An arginine on one of the target's helices was the most distinctive residue of the site, offering a binder both a long side chain to lie against and a backbone within reach of hydrogen bonds. The target was a DUF3572 domain-containing protein from Devosiaceae, possibly a single domain of it, and the binder was a nanobody. All structures were computed, and calculation, not experiment, decided whether a mutation helped binding, harmed it or left it unchanged.

Target sequence: MRDRVDTQELLAVGDACLSWLAADVNELERFMALAGYSPQRLRESVGTRALAEGLVDYFGRHEALLLAMCANAGLDVNRVMRLWHGLNPQS

Starting nanobody: QLQLVESGGGLVQAGGSMRLSCAASGSINNDIMGWHRQAPGKQRELVAAILGTITAYDDSVKGRFTISRDNTKNTVYLQMNSLKVEDTAVYYCARLELGITLEKYWGQGTQVTVSS

Predicted structure:
């Protein structure tokens, strides 16, 4: 697991995901419902690896959202998908 | 009750610079802060957001605008450089409070007019 995922890159991408959701309250609420975050728990989780993993997983499962976020944040979609595959190895 | 007050708008020539400020009446340390704008006849759109040290920008302003914060003054700034006529809009400060429920707060807006 650790060998497939660069923690610093994961945290940076997670932060970009969170910043995107901050601009779209409906999408933020949808993420929180699926991932089991209350607003208070989300606030307490900012900067943690667990939140970054949840955010990357959410965006990786929603292609249109991932593409939009990456275009806006200047992120390489292929690098983000590599992170996502590292978090979701062949099960 | 948290209040948001924008200032710094006005008239500026294309290519010029302007800095907007958004003063909050309470701590903003753990909230998502942002700037949005609404041009005549258009929907309000995100310009920039900040959470702690994390920033994000709309593509149309990247490299020209910089969002920042001063936690000791509970103030968020938008430094706007290389202004274009299409940047003309009412600029709103926004706060997404992460409390018991998600709450979004808006300032009253400040007009930015960029003349050619």
């Amino acid at each position: 697991m650790r060998d497939r995922v660069d923690t610093q890159e994961l945290l940076a991408v997670g932060d970009a995901c969170l910043s995107w959701l901050a601009a779209d309250v409906n999408e933020l609420e949808r993420f929180m419902a699926l991932a089991g975050y209350s607003p208070q728990r989300l606030r307490e989780s900012v900067g943690t690896r667990a939140l970054a993993e949840g955010l990357v997983d959410y965006f990786g499962r929603h292609e249109a959202l991932l593409l939009a976020m990456c275009a806006n944040a200047g992120l390489d979609v292929n690098r983000v998908m590599r992170l996502w595959h590292g978090l979701n190895p062949q099960s | 009750q948290l209040q948001l007050v924008e200032s710094g708008g006005g008239l500026v020539q294309a290519g010029g610079s302007m800095r907007l400020s958004c003063a909050a009446s309470g701590s903003i340390n753990n909230d998502i802060m942002g700037w949005h704008r609404q041009a005549p006849g258009k929907q309000r759109e995100l310009v920039a957001a900040i959470l702690g040290t994390i920033t994000a920008y709309d593509d149309s302003v990247k490299g020209r605008f910089t969002i920042s914060r001063d936690n000791t003054k509970n103030t968020v700034y938008l430094q706007m450089n290389s202004l274009k006529v299409e940047d003309t809009a009412v600029y709103y400060c926004a706060r997404l409070e992460l409390g018991i429920t998600l709450e979004k707060y808006w300032g009253q807006g400040t007009q930015v007019t960029v003349s050619s």

Residues were numbered sequentially along each chain, not by an antibody scheme. In the starting model, the target's arginine, R43, met the nanobody's N30 and L98, from the binding loops CDR1 and CDR3. CDR2 lay against target D15, L18 and V46, and the framework reached target A23 and N72. Each trial mutated the incumbent, the best nanobody so far, and was compared with it.

The first trial, L102->H in CDR3, came out behind in the prediction. The leucine had rested against target L28, E29, M32 and P39, a mostly nonpolar patch. The variant could not be placed reliably, so its contacts were unknown, but a polar, rigid imidazole was plausibly a poor substitute there.

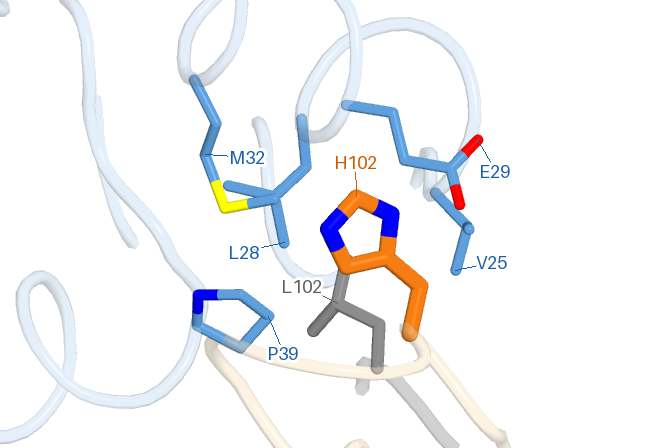
L102->H laid onto the earlier pose near target V25, L28, E29, M32 and P39, with the old side chain gray, the new one orange and target residues blue. Each close-up shows one of several predicted models, with close polar atoms joined by dashes; the description keeps to bonds found in a majority of the models.

I32->L, in CDR1, was predicted to weaken binding. The isoleucine had touched target A22, and the leucine variant had no dependable binding geometry. Since the two side chains are isomers, shape probably mattered here beyond hydrophobicity.

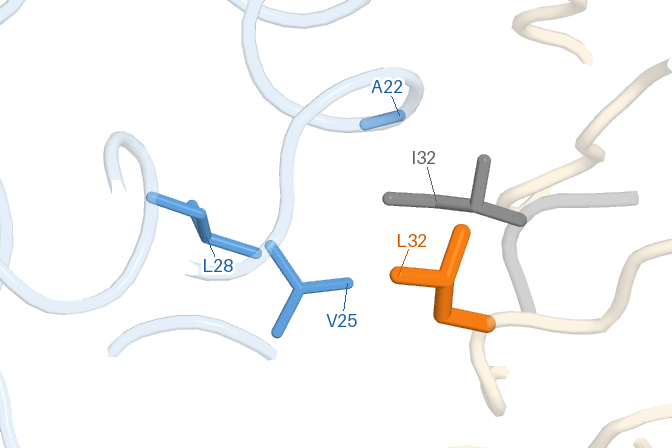
I32->L beside target A22, V25 and L28.

With L96->I in CDR3, predicted affinity stayed about the same, and the starting design remained the incumbent. The side chain exchanged target A22 for V25 as its partner. Binder L102 also reached V25, while binder L51 lost target V46, so gains and losses may have cancelled.

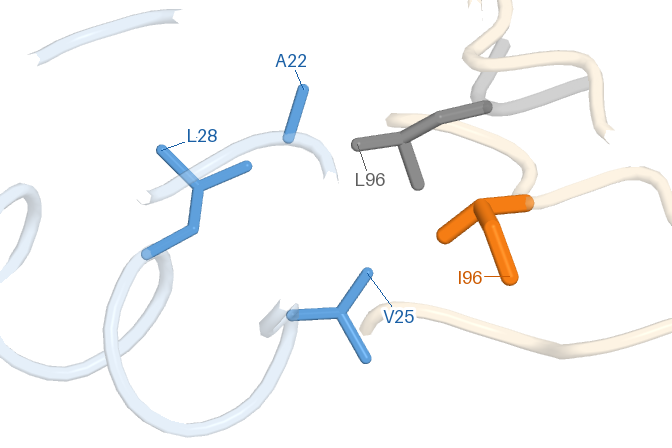
L96->I with target A22, V25 and L28.

The fourth trial combined G52->Q and T55->L in CDR2, and the modelled interaction became much stronger. Neither original residue had made a consistent target contact. Q52 now hydrogen-bonded to the backbone of target R43 and lay against target V46, as suited a long side chain ending in an amide. L55 formed a hydrogen bond to target S19 through its own backbone. The credit could not be divided between the mutations, and both were carried forward.

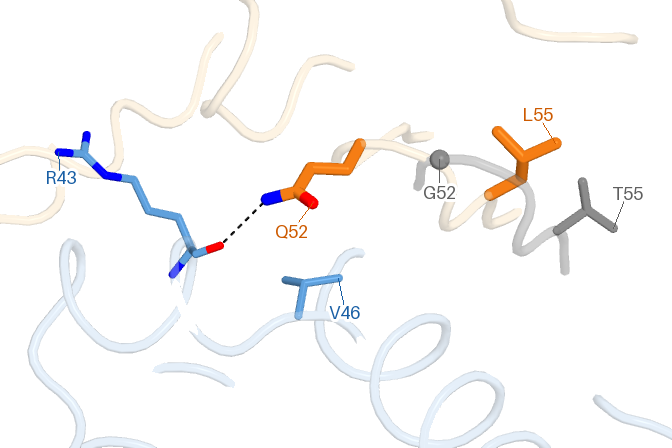
G52->Q and T55->L with target R43 and V46.

L55->V made no appreciable difference to the prediction, and leucine was retained. The hydrogen bond to target S19 persisted, as might be expected of one made by the main chain. Binder L51 lost its contact with target V46 at no evident cost.

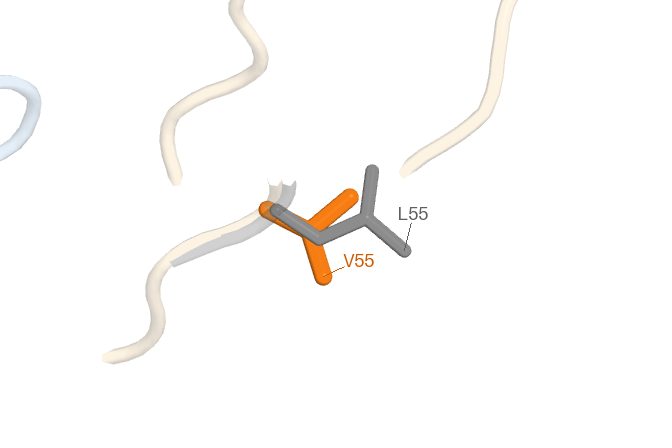
L55->V, with no target residue near enough to be drawn.

Y57->F in CDR2, together with I100->L in CDR3, was strongly disfavored by the calculation. Before and after, these positions only grazed the target, near N72 and P39 respectively, yet the whole nanobody shifted. Its I32 gained target L18, its H36 gained target A23, and its L46 moved from A23 to target S19. Meanwhile, binder L51 left L18, and binder Q52 lost its hydrogen bond to target R43. The rearrangement probably accounted for the decline, although neither mutation could be singled out.

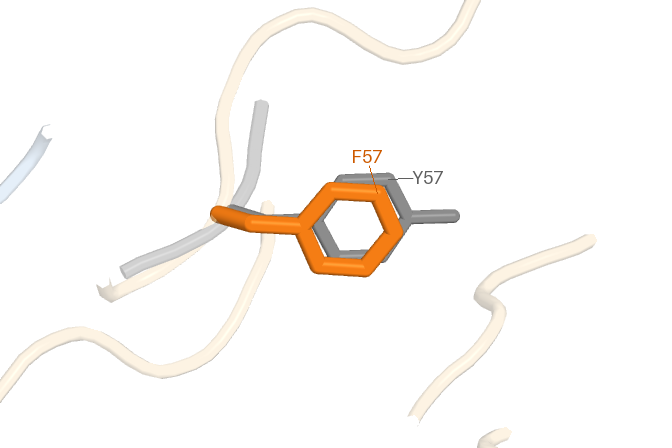
Y57->F, with the old binder laid onto the new pose and no target residue near enough to be drawn.

After L98->W in CDR3, predicted affinity decreased sharply. The leucine had fitted against target P39 and R43 while its backbone hydrogen-bonded to R43. No reliable placement emerged for the variant, perhaps because the bulky indole could not occupy that space and still let the backbone approach.

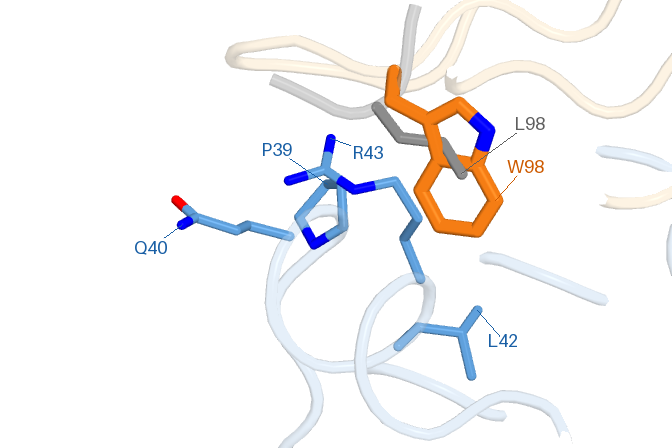
L98->W among target P39, Q40, L42 and R43.

At the neighboring position, G99->E came out far behind in the prediction. Glycine and glutamate both merely brushed target P39 and Q40, so the contacts did not explain the result. The loop may have needed glycine's conformational freedom, or tolerated the added charge poorly.

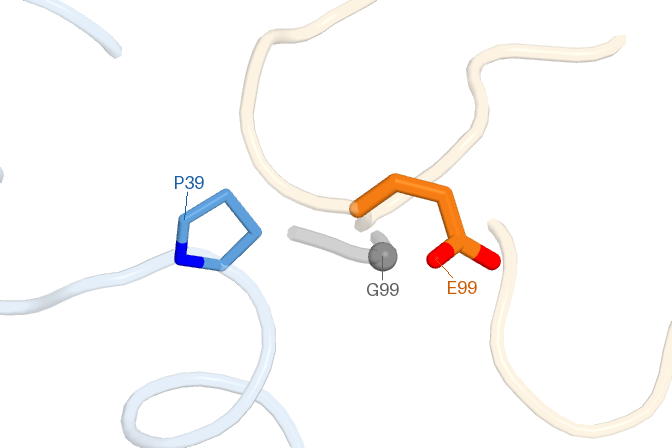
G99->E next to target P39.

A56->N in CDR2 made the modelled interaction weaker. Alanine had rested on target S19, and asparagine kept that contact while adding hydrogen bonds to the serine, including its backbone. However, framework residues D59 and K62 of the binder lost hydrogen bonds to target N72, and binder L51 lost target V46. Accommodating the larger side chain apparently cost more elsewhere than it returned locally.

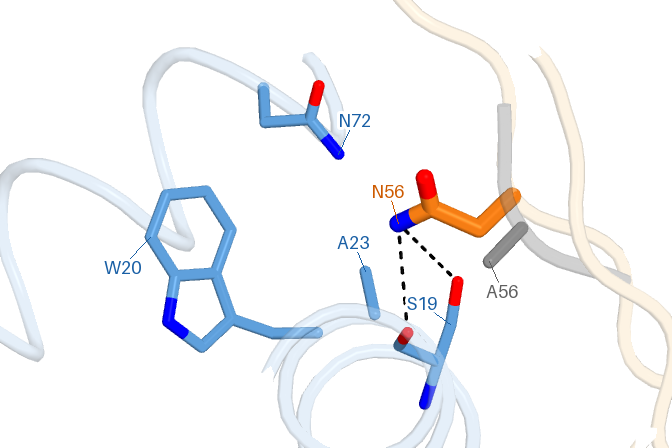
A56->N with target S19, W20, A23 and N72.

The tenth trial, N30->Y in CDR1, was predicted to strengthen binding, and the variant became the incumbent. Both residues lay against target R43, but an aromatic ring offers arginine a broader surface and the possibility of a cation–π interaction. A new backbone-to-backbone hydrogen bond between binder G99 and target Q40 may also have contributed.

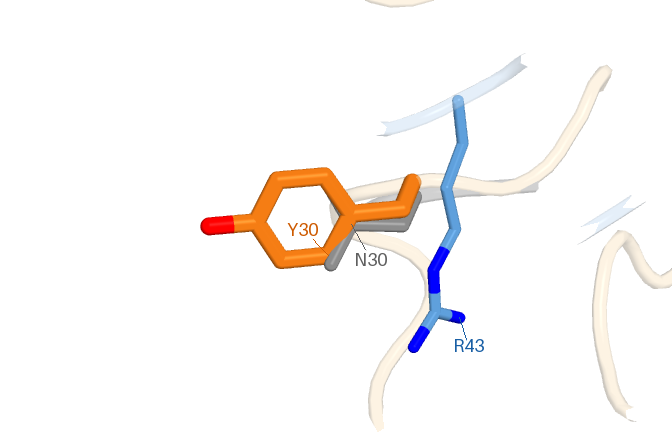
N30->Y beside target R43.

L96->V was favored by the calculation and was carried forward. In the incumbent, L96 already touched target V25, and valine preserved this contact. Binder L102 now reached V25 too, and binder K104 formed a salt bridge with target E29. The smaller side chain may have let CDR3 settle closer. Isoleucine, in an earlier background, had brought the same L102 contact without the salt bridge or a predicted gain.

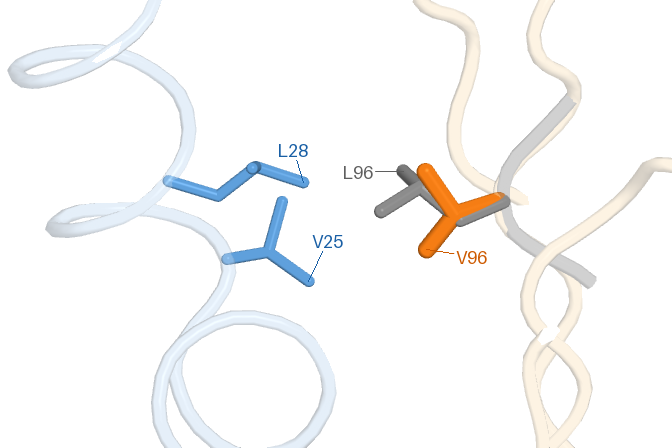
L96->V with target V25 and L28.

When Y30->A was paired with A56->I, predicted affinity decreased greatly. A30 scarcely reached target R43, against which the tyrosine had lain, whereas I56 kept the contact with target S19. Three other interactions disappeared: the backbone hydrogen bond from binder Y57 to target N72, the contact of binder V96 with target V25, and the salt bridge to target E29. Removing the ring, crowding position 56, or both could have been responsible.

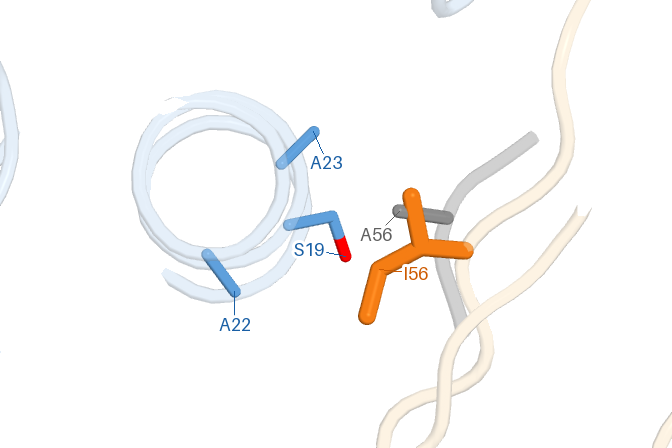
A56->I near target S19, A22 and A23.

The CDR3 pair L98->V and G99->I fell far behind the incumbent in the prediction. L98 had engaged target P39 and R43, with G99 skimming target P39 and Q40, but the variant could not be positioned with confidence. Two adjacent β-branched residues may have distorted the loop, although their separate effects were unresolved.

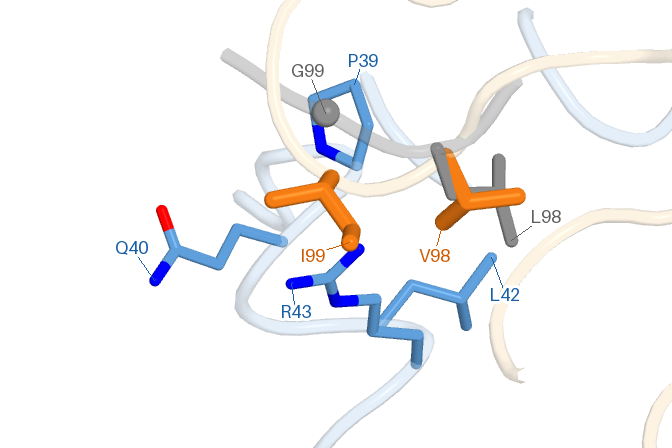
L98->V and G99->I laid onto the earlier pose, with target P39, Q40, L42 and R43.

The calculation disfavored L55->Y. Its backbone hydrogen bond to target S19 survived, but that from binder Y57 to target N72 was lost. As valine had been tolerated here, the larger aromatic side chain may have disturbed the neighboring stretch of CDR2.

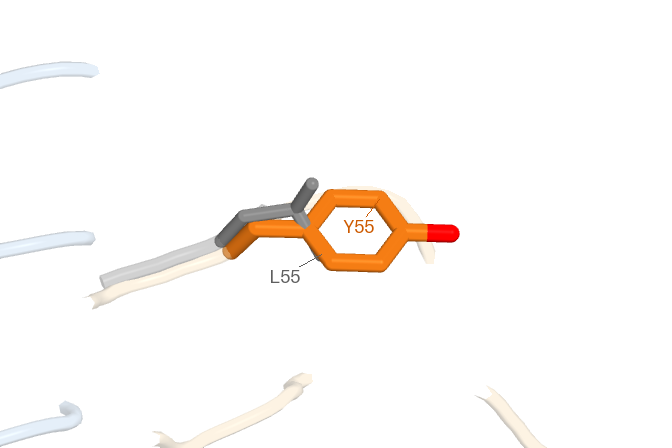
L55->Y, with no target residue close enough to be shown.

Y30->W was predicted to weaken binding considerably. Tryptophan still lay against target R43, and binder K104 gained a contact with target V25, while binder Y57 lost its backbone hydrogen bond to target N72. These changes hardly explained so large an effect. Aromatic character alone was apparently insufficient, and tyrosine's size or hydroxyl may have mattered.

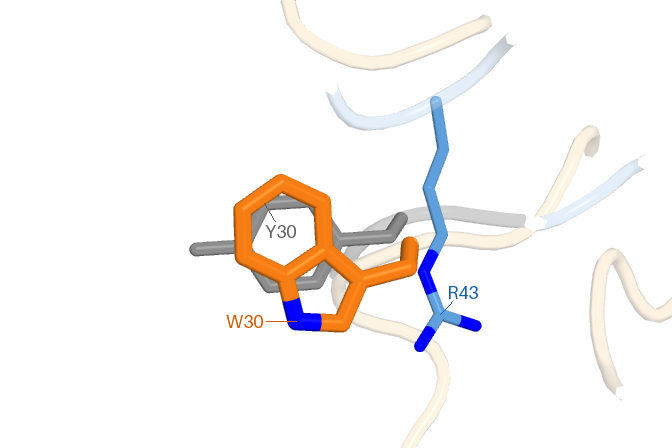
Y30->W beside target R43.

With L51->D in CDR2, the modelled interaction became much weaker. The leucine had made a nonpolar contact with target L18, and the variant gave no trustworthy arrangement of the complex. A likely reason was the cost of stripping water from a carboxylate beside a hydrophobic surface.

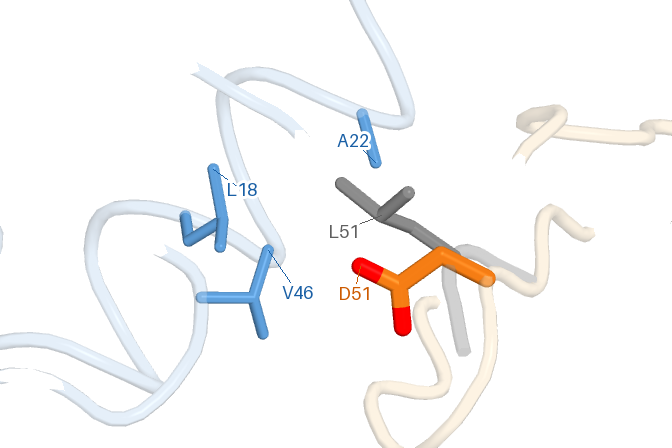
L51->D laid onto the earlier pose, with target L18, A22 and V46.

The best design overall was the incumbent established in the eleventh trial, carrying N30->Y, G52->Q, T55->L and L96->V. It came out far ahead of the starting nanobody in the prediction, and its interface was modelled with confidence.

Final nanobody: QLQLVESGGGLVQAGGSMRLSCAASGSINYDIMGWHRQAPGKQRELVAAILQTILAYDDSVKGRFTISRDNTKNTVYLQMNSLKVEDTAVYYCARVELGITLEKYWGQGTQVTVSS

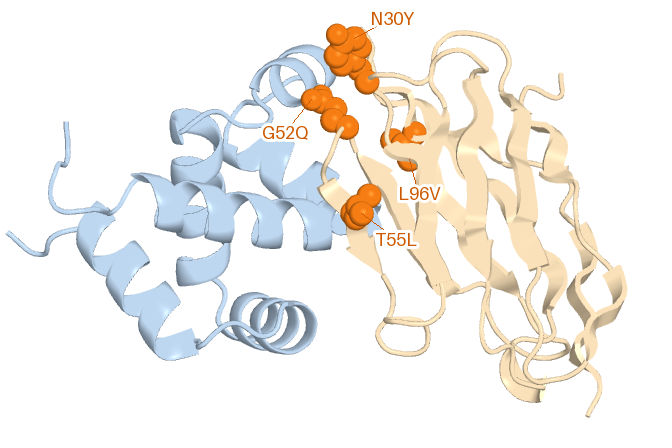
The final complex, with the target pale blue, the binder pale orange and the side chains that differ from the start as orange spheres.

Taken together, the predictions favored a binder that engaged target R43 from all three loops: tyrosine at position 30 against the arginine, glutamine at 52 bonding to its backbone, and leucine at 98 contacting both it and target P39. Around this center they favored aliphatic side chains of particular sizes, with binder I32 on target A22, binder L51 on target L18, binder V96 on target V25, and binder L102 across target V25, E29 and M32. Polar links completed the interface, from binder K104 to target E29, from the backbone of binder position 55 to target S19, and from binder Y57, D59 and K62 to target N72. Leucine or valine served at binder position 55, while positions 56 and 99 fared best as alanine and glycine.

The calculations argued against polar or charged replacements for the binder's leucines at 51 and 102, tryptophan at 30 or 98, tyrosine at 55, and larger residues at 56 and 99. They also gave reason for caution with conservative exchanges, as at binder position 32 or at 57 and 100 together, and with new hydrogen bonds gained at the expense of those to target N72.